# Mutating a helical minibinder against a BON domain-containing protein

Target, a BON domain-containing protein: MYMPWPLPDENWFADTSRQPEPDHEDLRLEALVAQRLSIDWTTRRQQITVAVQNRVVILAGVVSNANARQVAADLAYDVPGVFDICNTLRLSGPRRSHR

Starting binder, 81 residues: SSSSSARKLRAAVRAANLFVREVAETVKELGRKLSERERAAVIASMELFMDKAAEKLGLSEDNVEAAMSFARRRLERIFAQ

Predicted starting complex, target first:
């Protein structure tokens, strides 16, 4: 019987030879994107988390409206050096108001 | 978002990227395309790996979901080769 893919073991995270050095350009892009989101009126009050890997910007969190979701992606894409956007921002659900 | 939240997201994405890199190398060594069963097994293994990473690194469900979204897009390209 084949297990075509080994299950990860607990030592994967402890093995420093497997941990690549941080890519400083990815960290720089992350900071620039985060800065733009913190300044722009549409996004500055939203709880948006930014990471960059291999020049791809990952946007995570929950935003209050679709415009904020789109503007966040647009602001990130405008940073020179960004290859792509992985926009995982979700819209907050319908408000459950009690009368 | 806070710098702590960004560190967690970054950690989640880095963990997923390590898994993807290992898959890419293994597929290259195999010298053939993976079957649909094998592709499903890779995805299931990545889910288990990320669950363990989340426990060990204190990652939220949102961190894991974002990292998985990133990783699935990359895995699909590897599977197509």

The site spans a face built from target strands, including T49, A51, Q53, V56, I58, D84 and C86, and an N-terminal stretch carrying W5, P8, W12 and F13. Binder helices 1 and 3 lie against the strands, while helices 1 and 2 meet the N-terminal stretch.

All structures and binding outcomes here come from computation, with no experiment behind them. Each step mutates the template, the best design so far, and every mutation is in the binder.

## 1. S5L+V13M+R14M+L57M

On helix 1, S5 hydrogen-bonds to target T49, V13 rests against target Q53 and I58, and R14 hydrogen-bonds to the backbone of target P20. L57 on helix 2 touches target F13.

The variant ranks far worse, and no reliable complex emerges. A long methionine may not fit where V13 meets the strands, but any of the mutations could be responsible.

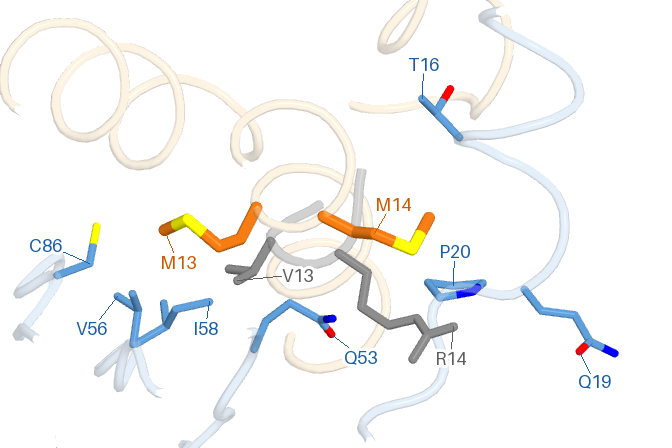
R14M and V13M near target P20, Q53 and I58, with old side chains gray, new ones orange and target residues blue. In every panel, a dashed line is a polar contact in that particular model; some don't hold up in repeat predictions, and the text doesn't count them.

## 2. A6H+V13M+V23I+F49M

A6 grazes target E30, T49 and V50, V13 meets target Q53 and I58, and V23 touches target W5. On helix 2, F49 sits among target P8, W12 and F13.

Predicted binding is far worse, and the binder's placement is uncertain. V13M is again a suspect, as is removing the F49 ring from an aromatic cluster.

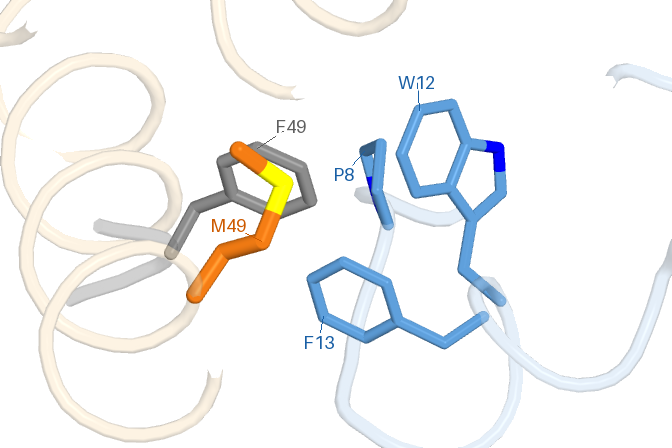
F49M beside target P8, W12 and F13.

## 3. S1Y+R10M+V23Q+F49L

S1 has no lasting partner. R10 on helix 1 lies along target L27 and forms a salt bridge with target E30, while V23 and F49 contact the target's N-terminal aromatics.

This design also ranks far worse, with no trustworthy pose to inspect. Methionine cannot keep the salt bridge, and glutamine would put a polar group beside target W5, so several causes are plausible.

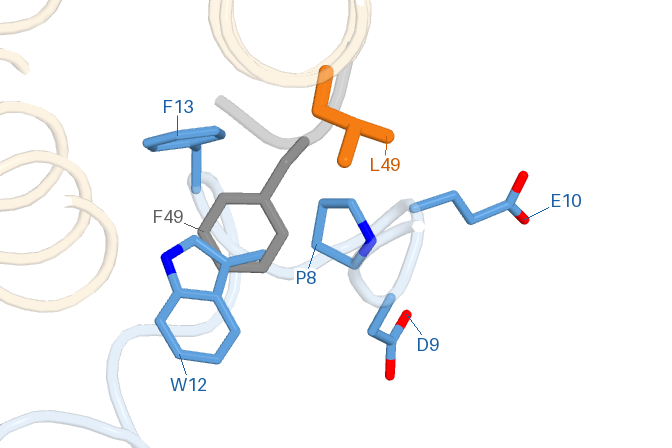
F49L with target P8, D9, E10, W12 and F13.

## 4. S1E+L9V+F19M+L57Y

L9 on helix 1 covers target T49, V50, A51 and A60. F19 touches target W12, L57 touches target F13, and S1 is free.

The modelled interface deteriorates. M19 and Y57 keep their partners and E1 finds none, but V9 no longer reaches target V50 or A60. Valine may be too short for this patch, although binder S45 also loses touch with target W5.

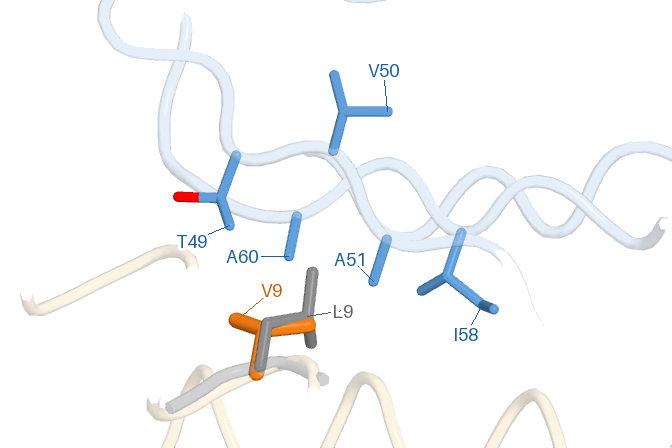
L9V over target T49, V50, A51, I58 and A60.

## 5. N17D+R73Y

N17 on helix 1 touches target Q53 and hydrogen-bonds to target N54. R73 on helix 3 makes a salt bridge with target D84, bonds to the backbone of target I85 and contacts target C86.

The pair ranks better and becomes the template. D17 hydrogen-bonds to both target Q53 and N54, whose amides suit a carboxylate acceptor. Y73 lies against target V56 and D84 and hydrogen-bonds to the latter. Either the added polar bonding or the new nonpolar contact could supply the gain.

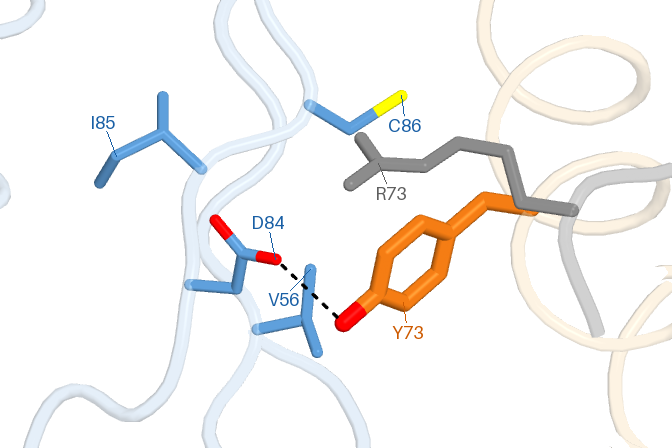
R73Y beside target V56, D84, I85 and C86.

## 6. K56R

In the template, K56 on helix 2 pairs with the charge of target E10 and leans on target F13.

The ranking is about the same, so K56 stays. Arginine only brushes target E10, F13 and A14, which suggests that the lysine's closer contacts contribute little.

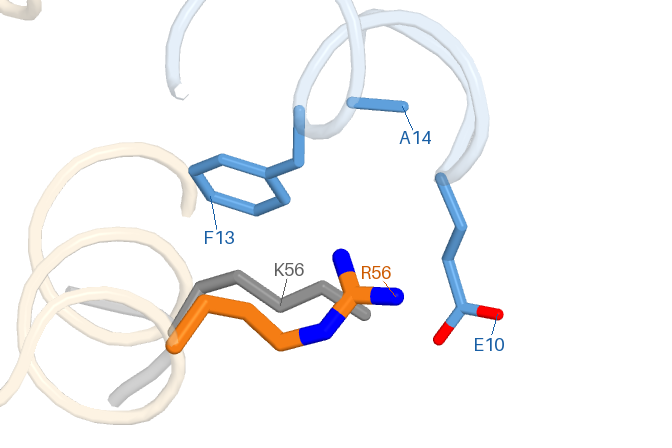
K56R near target E10, F13 and A14.

## 7. S1I+R14L

S1 has no stable contact, and R14 donates a hydrogen bond to the backbone of target P20.

Predicted binding is essentially unchanged, and neither mutation is kept. I1 remains free, while L14 settles against target P20 and P22. Nonpolar contact with the prolines may offset the lost hydrogen bond.

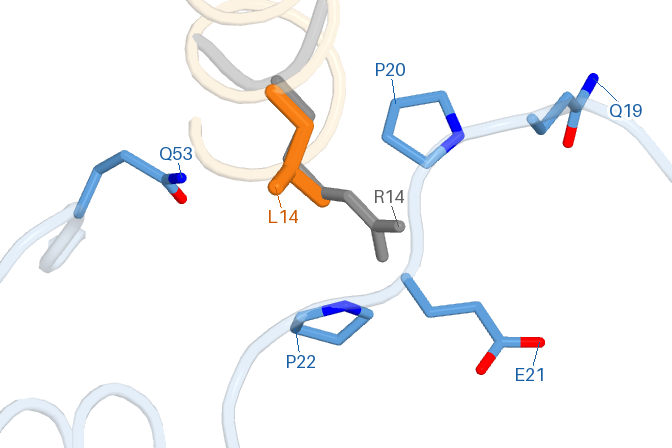
R14L beside target Q19, P20, E21 and P22.

## 8. R10V+E22D+V42S+F70N

R10 engages target L27 and E30, E22 touches target W12, and V42 touches target W5. F70 on helix 3 covers target Q53, V56 and I58.

The variant ranks far worse and cannot be placed with confidence. Losing a salt bridge while making hydrophobic contact residues polar probably removes too much, though the separate costs are unknown.

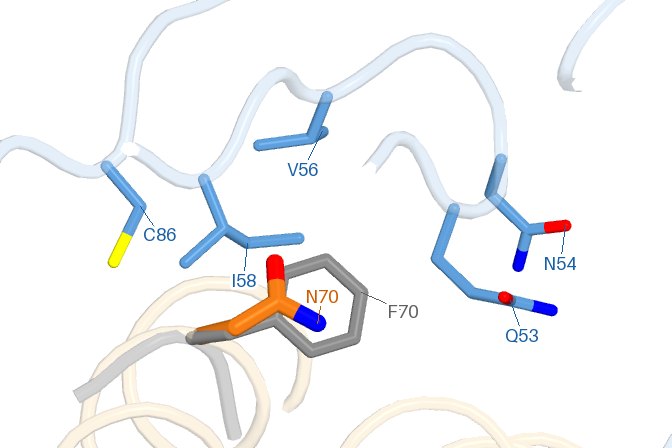
F70N with target Q53, N54, V56, I58 and C86.

## 9. L9K+E22S+L48G+A66Q

L9 occupies the patch around target V50 and A60, and A66 on helix 3 sits against target T88. E22 touches target W12, and L48 skims target P8.

The design is predicted to bind far worse, with no dependable pose. Lysine would bring charge into a largely nonpolar patch, glutamine may crowd target T88, and glycine may loosen helix 2.

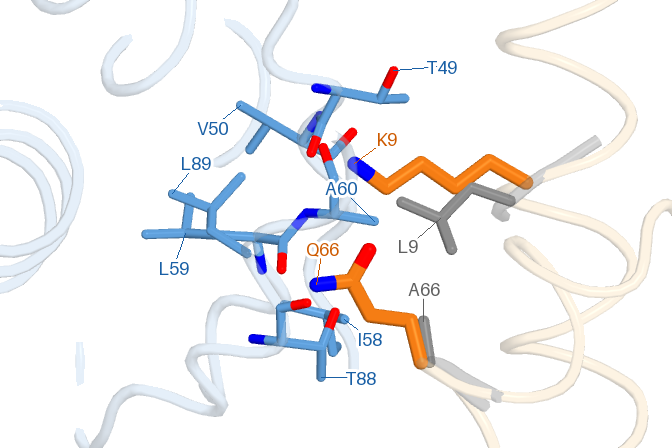
L9K and A66Q, with the variant overlaid on the template's pose, near target T49, V50, A60 and T88.

## 10. E22F+T26I

Toward the end of helix 1, E22 contacts target W12 and T26 contacts target W5.

The ranking hardly moves, and the template stands. F22 meets target P8 instead, while I26 stays on target W5. The added hydrophobic bulk seems to exchange contacts without improving the fit.

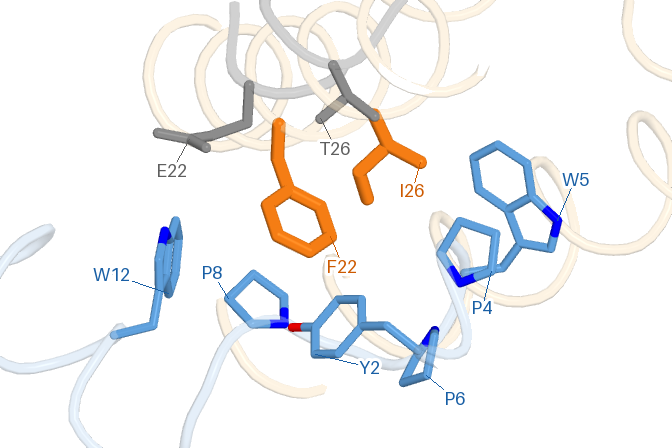
E22F and T26I near target W5, P6, P8 and W12.

## 11. D62E+Y73A

On helix 3, D62 forms a salt bridge with target R90, and Y73 contacts target V56 and D84.

The modelled interface deteriorates sharply. A73 makes no lasting contact. E62 hydrogen-bonds to the backbone of target G61, and binder E65 takes over the pairing with target R90. Since that salt bridge is replaced, losing the large side chain at 73 is a likely cause, though D62E may add to it.

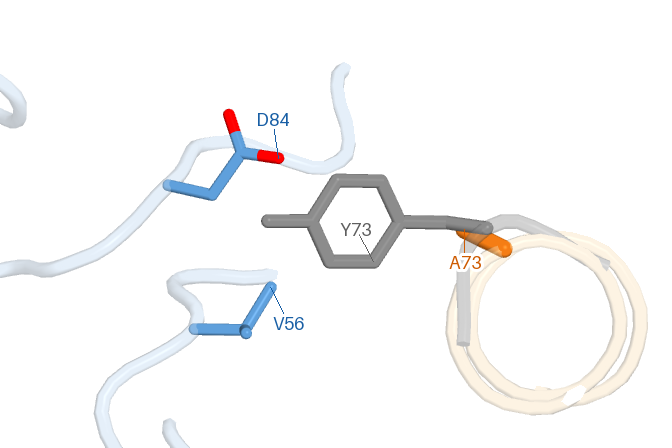
Y73A beside target V56 and D84.

## 12. D17N+E22K+A41E+Y73A

D17 bonds to target Q53 and N54, E22 touches target W12, and Y73 covers target V56 and D84. A41 on helix 2 has no steady partner.

The result ranks worse. N17 loses the hydrogen bond to target Q53, and A73 again falls short of the target. K22 meets target P6, and E41 grazes target M1 and M3. The losses at binder positions 17 and 73 offer the simplest explanation.

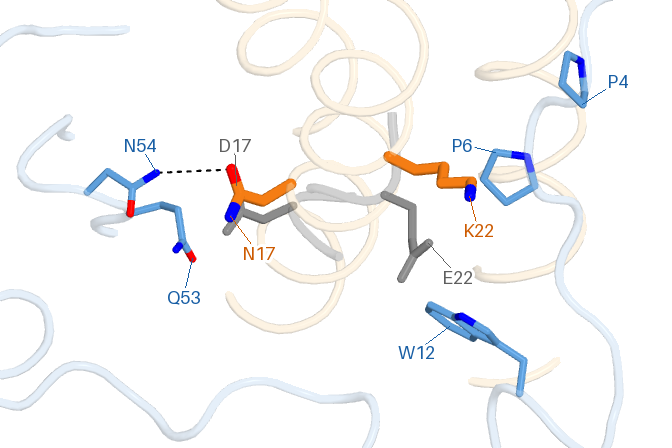
D17N and E22K with target P6, W12, Q53 and N54.

## 13. R21G+E22P

R21 makes only glancing contact with target P20, Q53 and N54, while E22 rests on target W12.

Predicted binding is worse. Neither new residue holds a contact, and the distant salt bridge from binder D62 to target R90 disappears. Glycine and proline both destabilize helices, so a disturbed helix 1 is the likely reason.

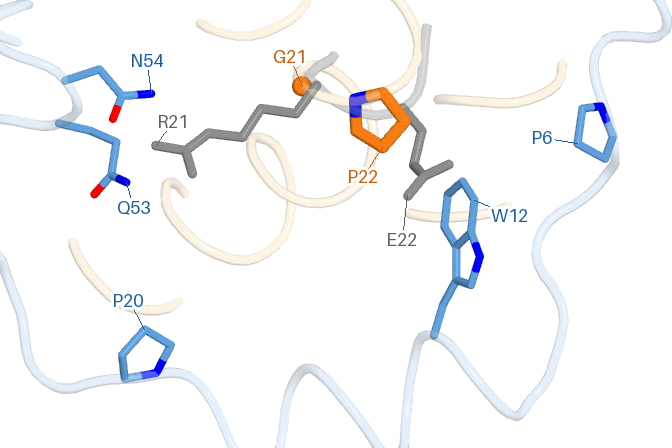
E22P and R21G near target W12, P20, Q53 and N54.

## 14. L9V+D17Q

L9 spans target T49, V50, A51 and A60, and D17 bonds to target Q53 and N54.

This pair ranks far worse. V9 keeps only target T49 and A60, and Q17 gives up the hydrogen bonds to lie against target P20. Other contacts shift too, with binder A66 leaving target T88. Both mutations appear to weaken the hold on the strand face.

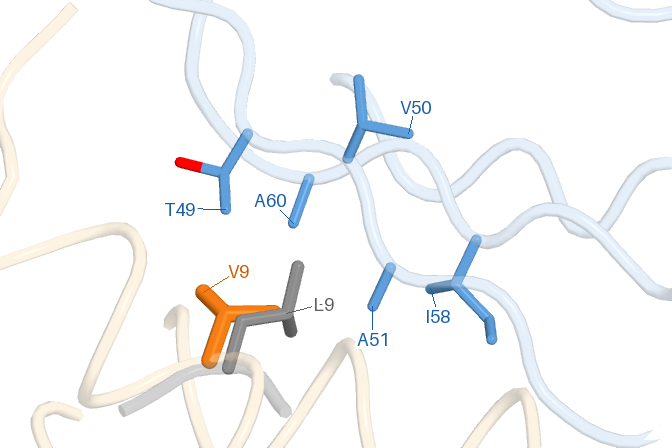
L9V against target T49, V50, A51, I58 and A60.

## 15. F70Y

The F70 ring lies across target Q53, V56 and I58.

The modelled interface improves, and F70Y joins the template. Tyrosine keeps the same partners. Elsewhere, binder L57 gains contact with target F13, while binder V23 and D62 lose target W5 and R90, respectively. The gain belongs to this mutation, but the contacts do not clearly explain it; the hydroxyl may suit the polar edge near target Q53 and N54.

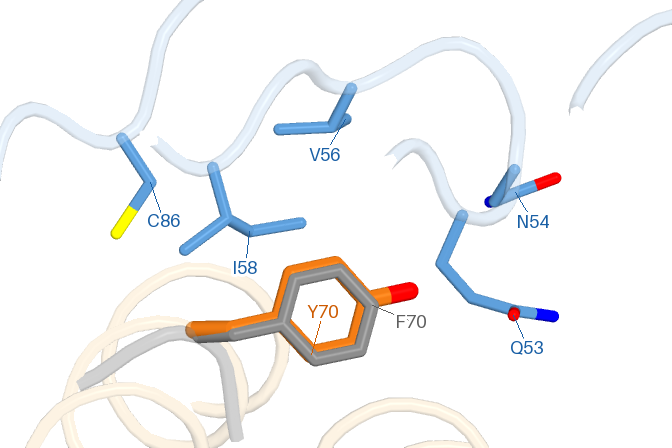
F70Y among target Q53, N54, V56, I58 and C86.

## 16. S1T+R10G+V13F+Y73R

S1 is free, R10 engages target L27 and E30, V13 meets target Q53 and I58, and Y73 covers target V56 and D84.

The variant ranks far worse and yields no credible complex. Glycine removes the salt bridge, phenylalanine may overfill the space at 13, and arginine is less suited to target V56. These possibilities cannot be separated.

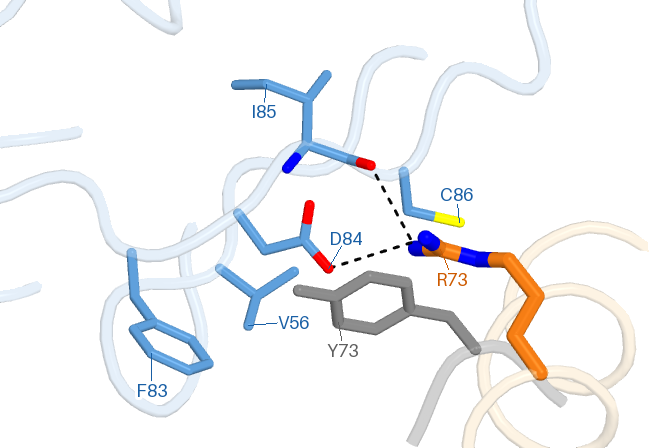
Y73R with target V56, F83, D84, I85 and C86.

## 17. A41E

In the current template, A41 lightly brushes target P4 and W5.

Predicted binding stays about level, so alanine is retained. E41 reaches target M3, and binder D62 regains its salt bridge as binder L57 leaves target F13. This peripheral position seems to matter little.

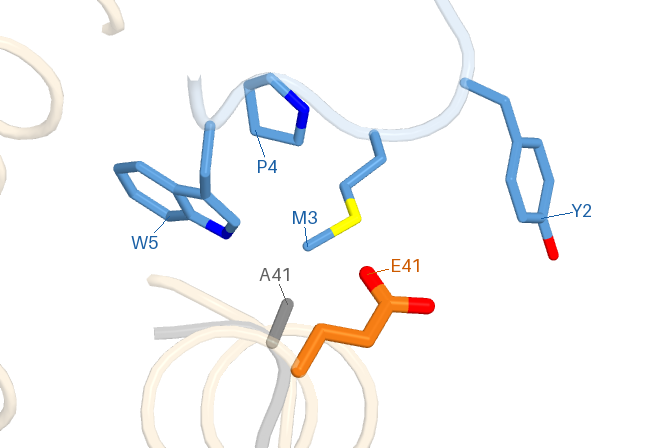
A41E beside target Y2, M3, P4 and W5.

## 18. L18Y+L48V+K52R+Y73M

L18 on helix 1 now touches target W12, while L48 and K52 on helix 2 lack steady partners. Y73 contacts target V56 and hydrogen-bonds to target D84.

The design is predicted to bind better and becomes the template. Y18 lies against target P8 and W12, V48 meets target L7, and R52 forms a salt bridge with target E10. M73 gives up the hydrogen bond but touches target V56, D84 and C86. Binder S45 also gains a hydrogen bond to the backbone of target W5. A broader grip on the N-terminal stretch probably helps, though no single mutation can take the credit.

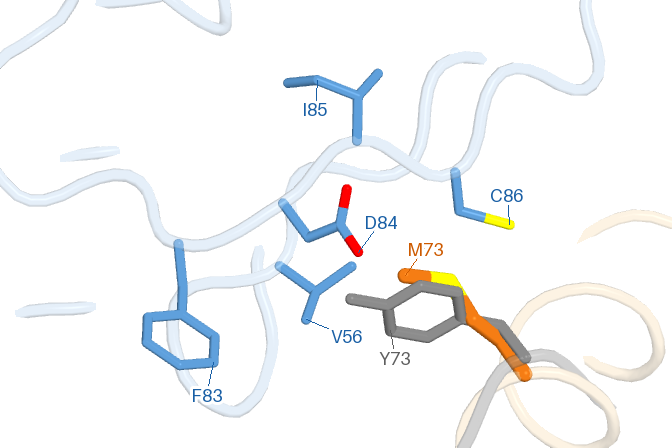
Y73M near target V56, D84 and C86.

## 19. E22F

E22 now rests against target P8.

The variant ranks about the same, and E22 stays. F22 spreads over target P6, L7 and P8, and binder V27 reaches target W5, but binder V48 loses target L7. As in step 10, gains and losses may cancel.

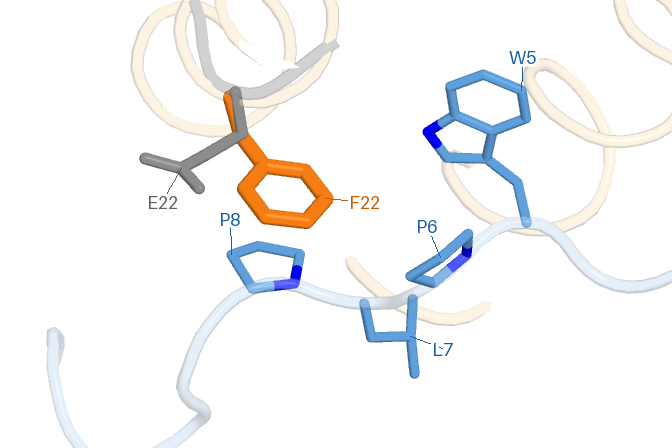
E22F beside target W5, P6, L7 and P8.

## The resulting design

The best design is the template from step 18. It carries N17D+L18Y+L48V+K52R+F70Y+R73M relative to the start and ranks far better than it, with a confidently predicted interface.

Final sequence: SSSSSARKLRAAVRAADYFVREVAETVKELGRKLSERERAAVIASMEVFMDRAAEKLGLSEDNVEAAMSYARMRLERIFAQ

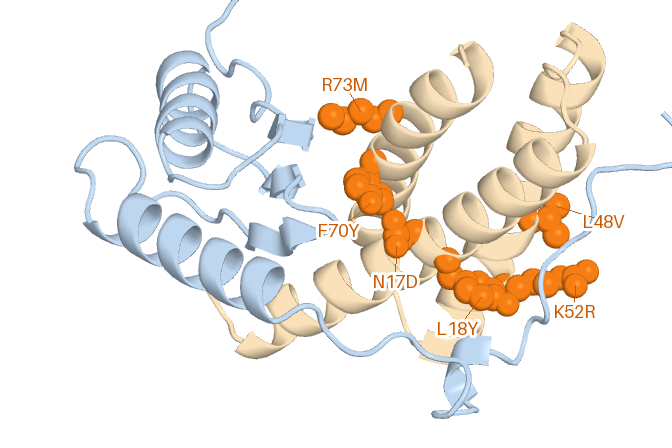
The whole final complex, with the target pale blue, the binder pale orange and side chains that differ from the start as orange spheres.

## What this target wants from a binder

On the strand face, the predictions favor closely fitted nonpolar side chains: leucine at binder position 9, compact valine at 13, and methionine or tyrosine at 73 to reach target V56. Tyrosine at 70 is the only gain isolated by a single mutation, and in the final model it also hydrogen-bonds to target N54. Around this core, the favored designs have D17 bonding to target Q53 and N54, and R10 pairing with target E30.

Along the target's N-terminal stretch, the predictions favor aromatics at binder positions 18, 19 and 49 around target P8, with V23 and V42 against target W5, V48 against target L7 and R52 opposite target E10. Binder positions 14, 22, 26, 41 and 56 accept some substitutions without a predicted benefit.

The predictions disfavor shortening or charging position 9, enlarging 13, removing R10, placing glutamine at 17, losing the ring at 49 or 70, cutting 73 to alanine, and putting glycine or proline inside the helices. These warnings come from combined mutations, so each is an inference about its position.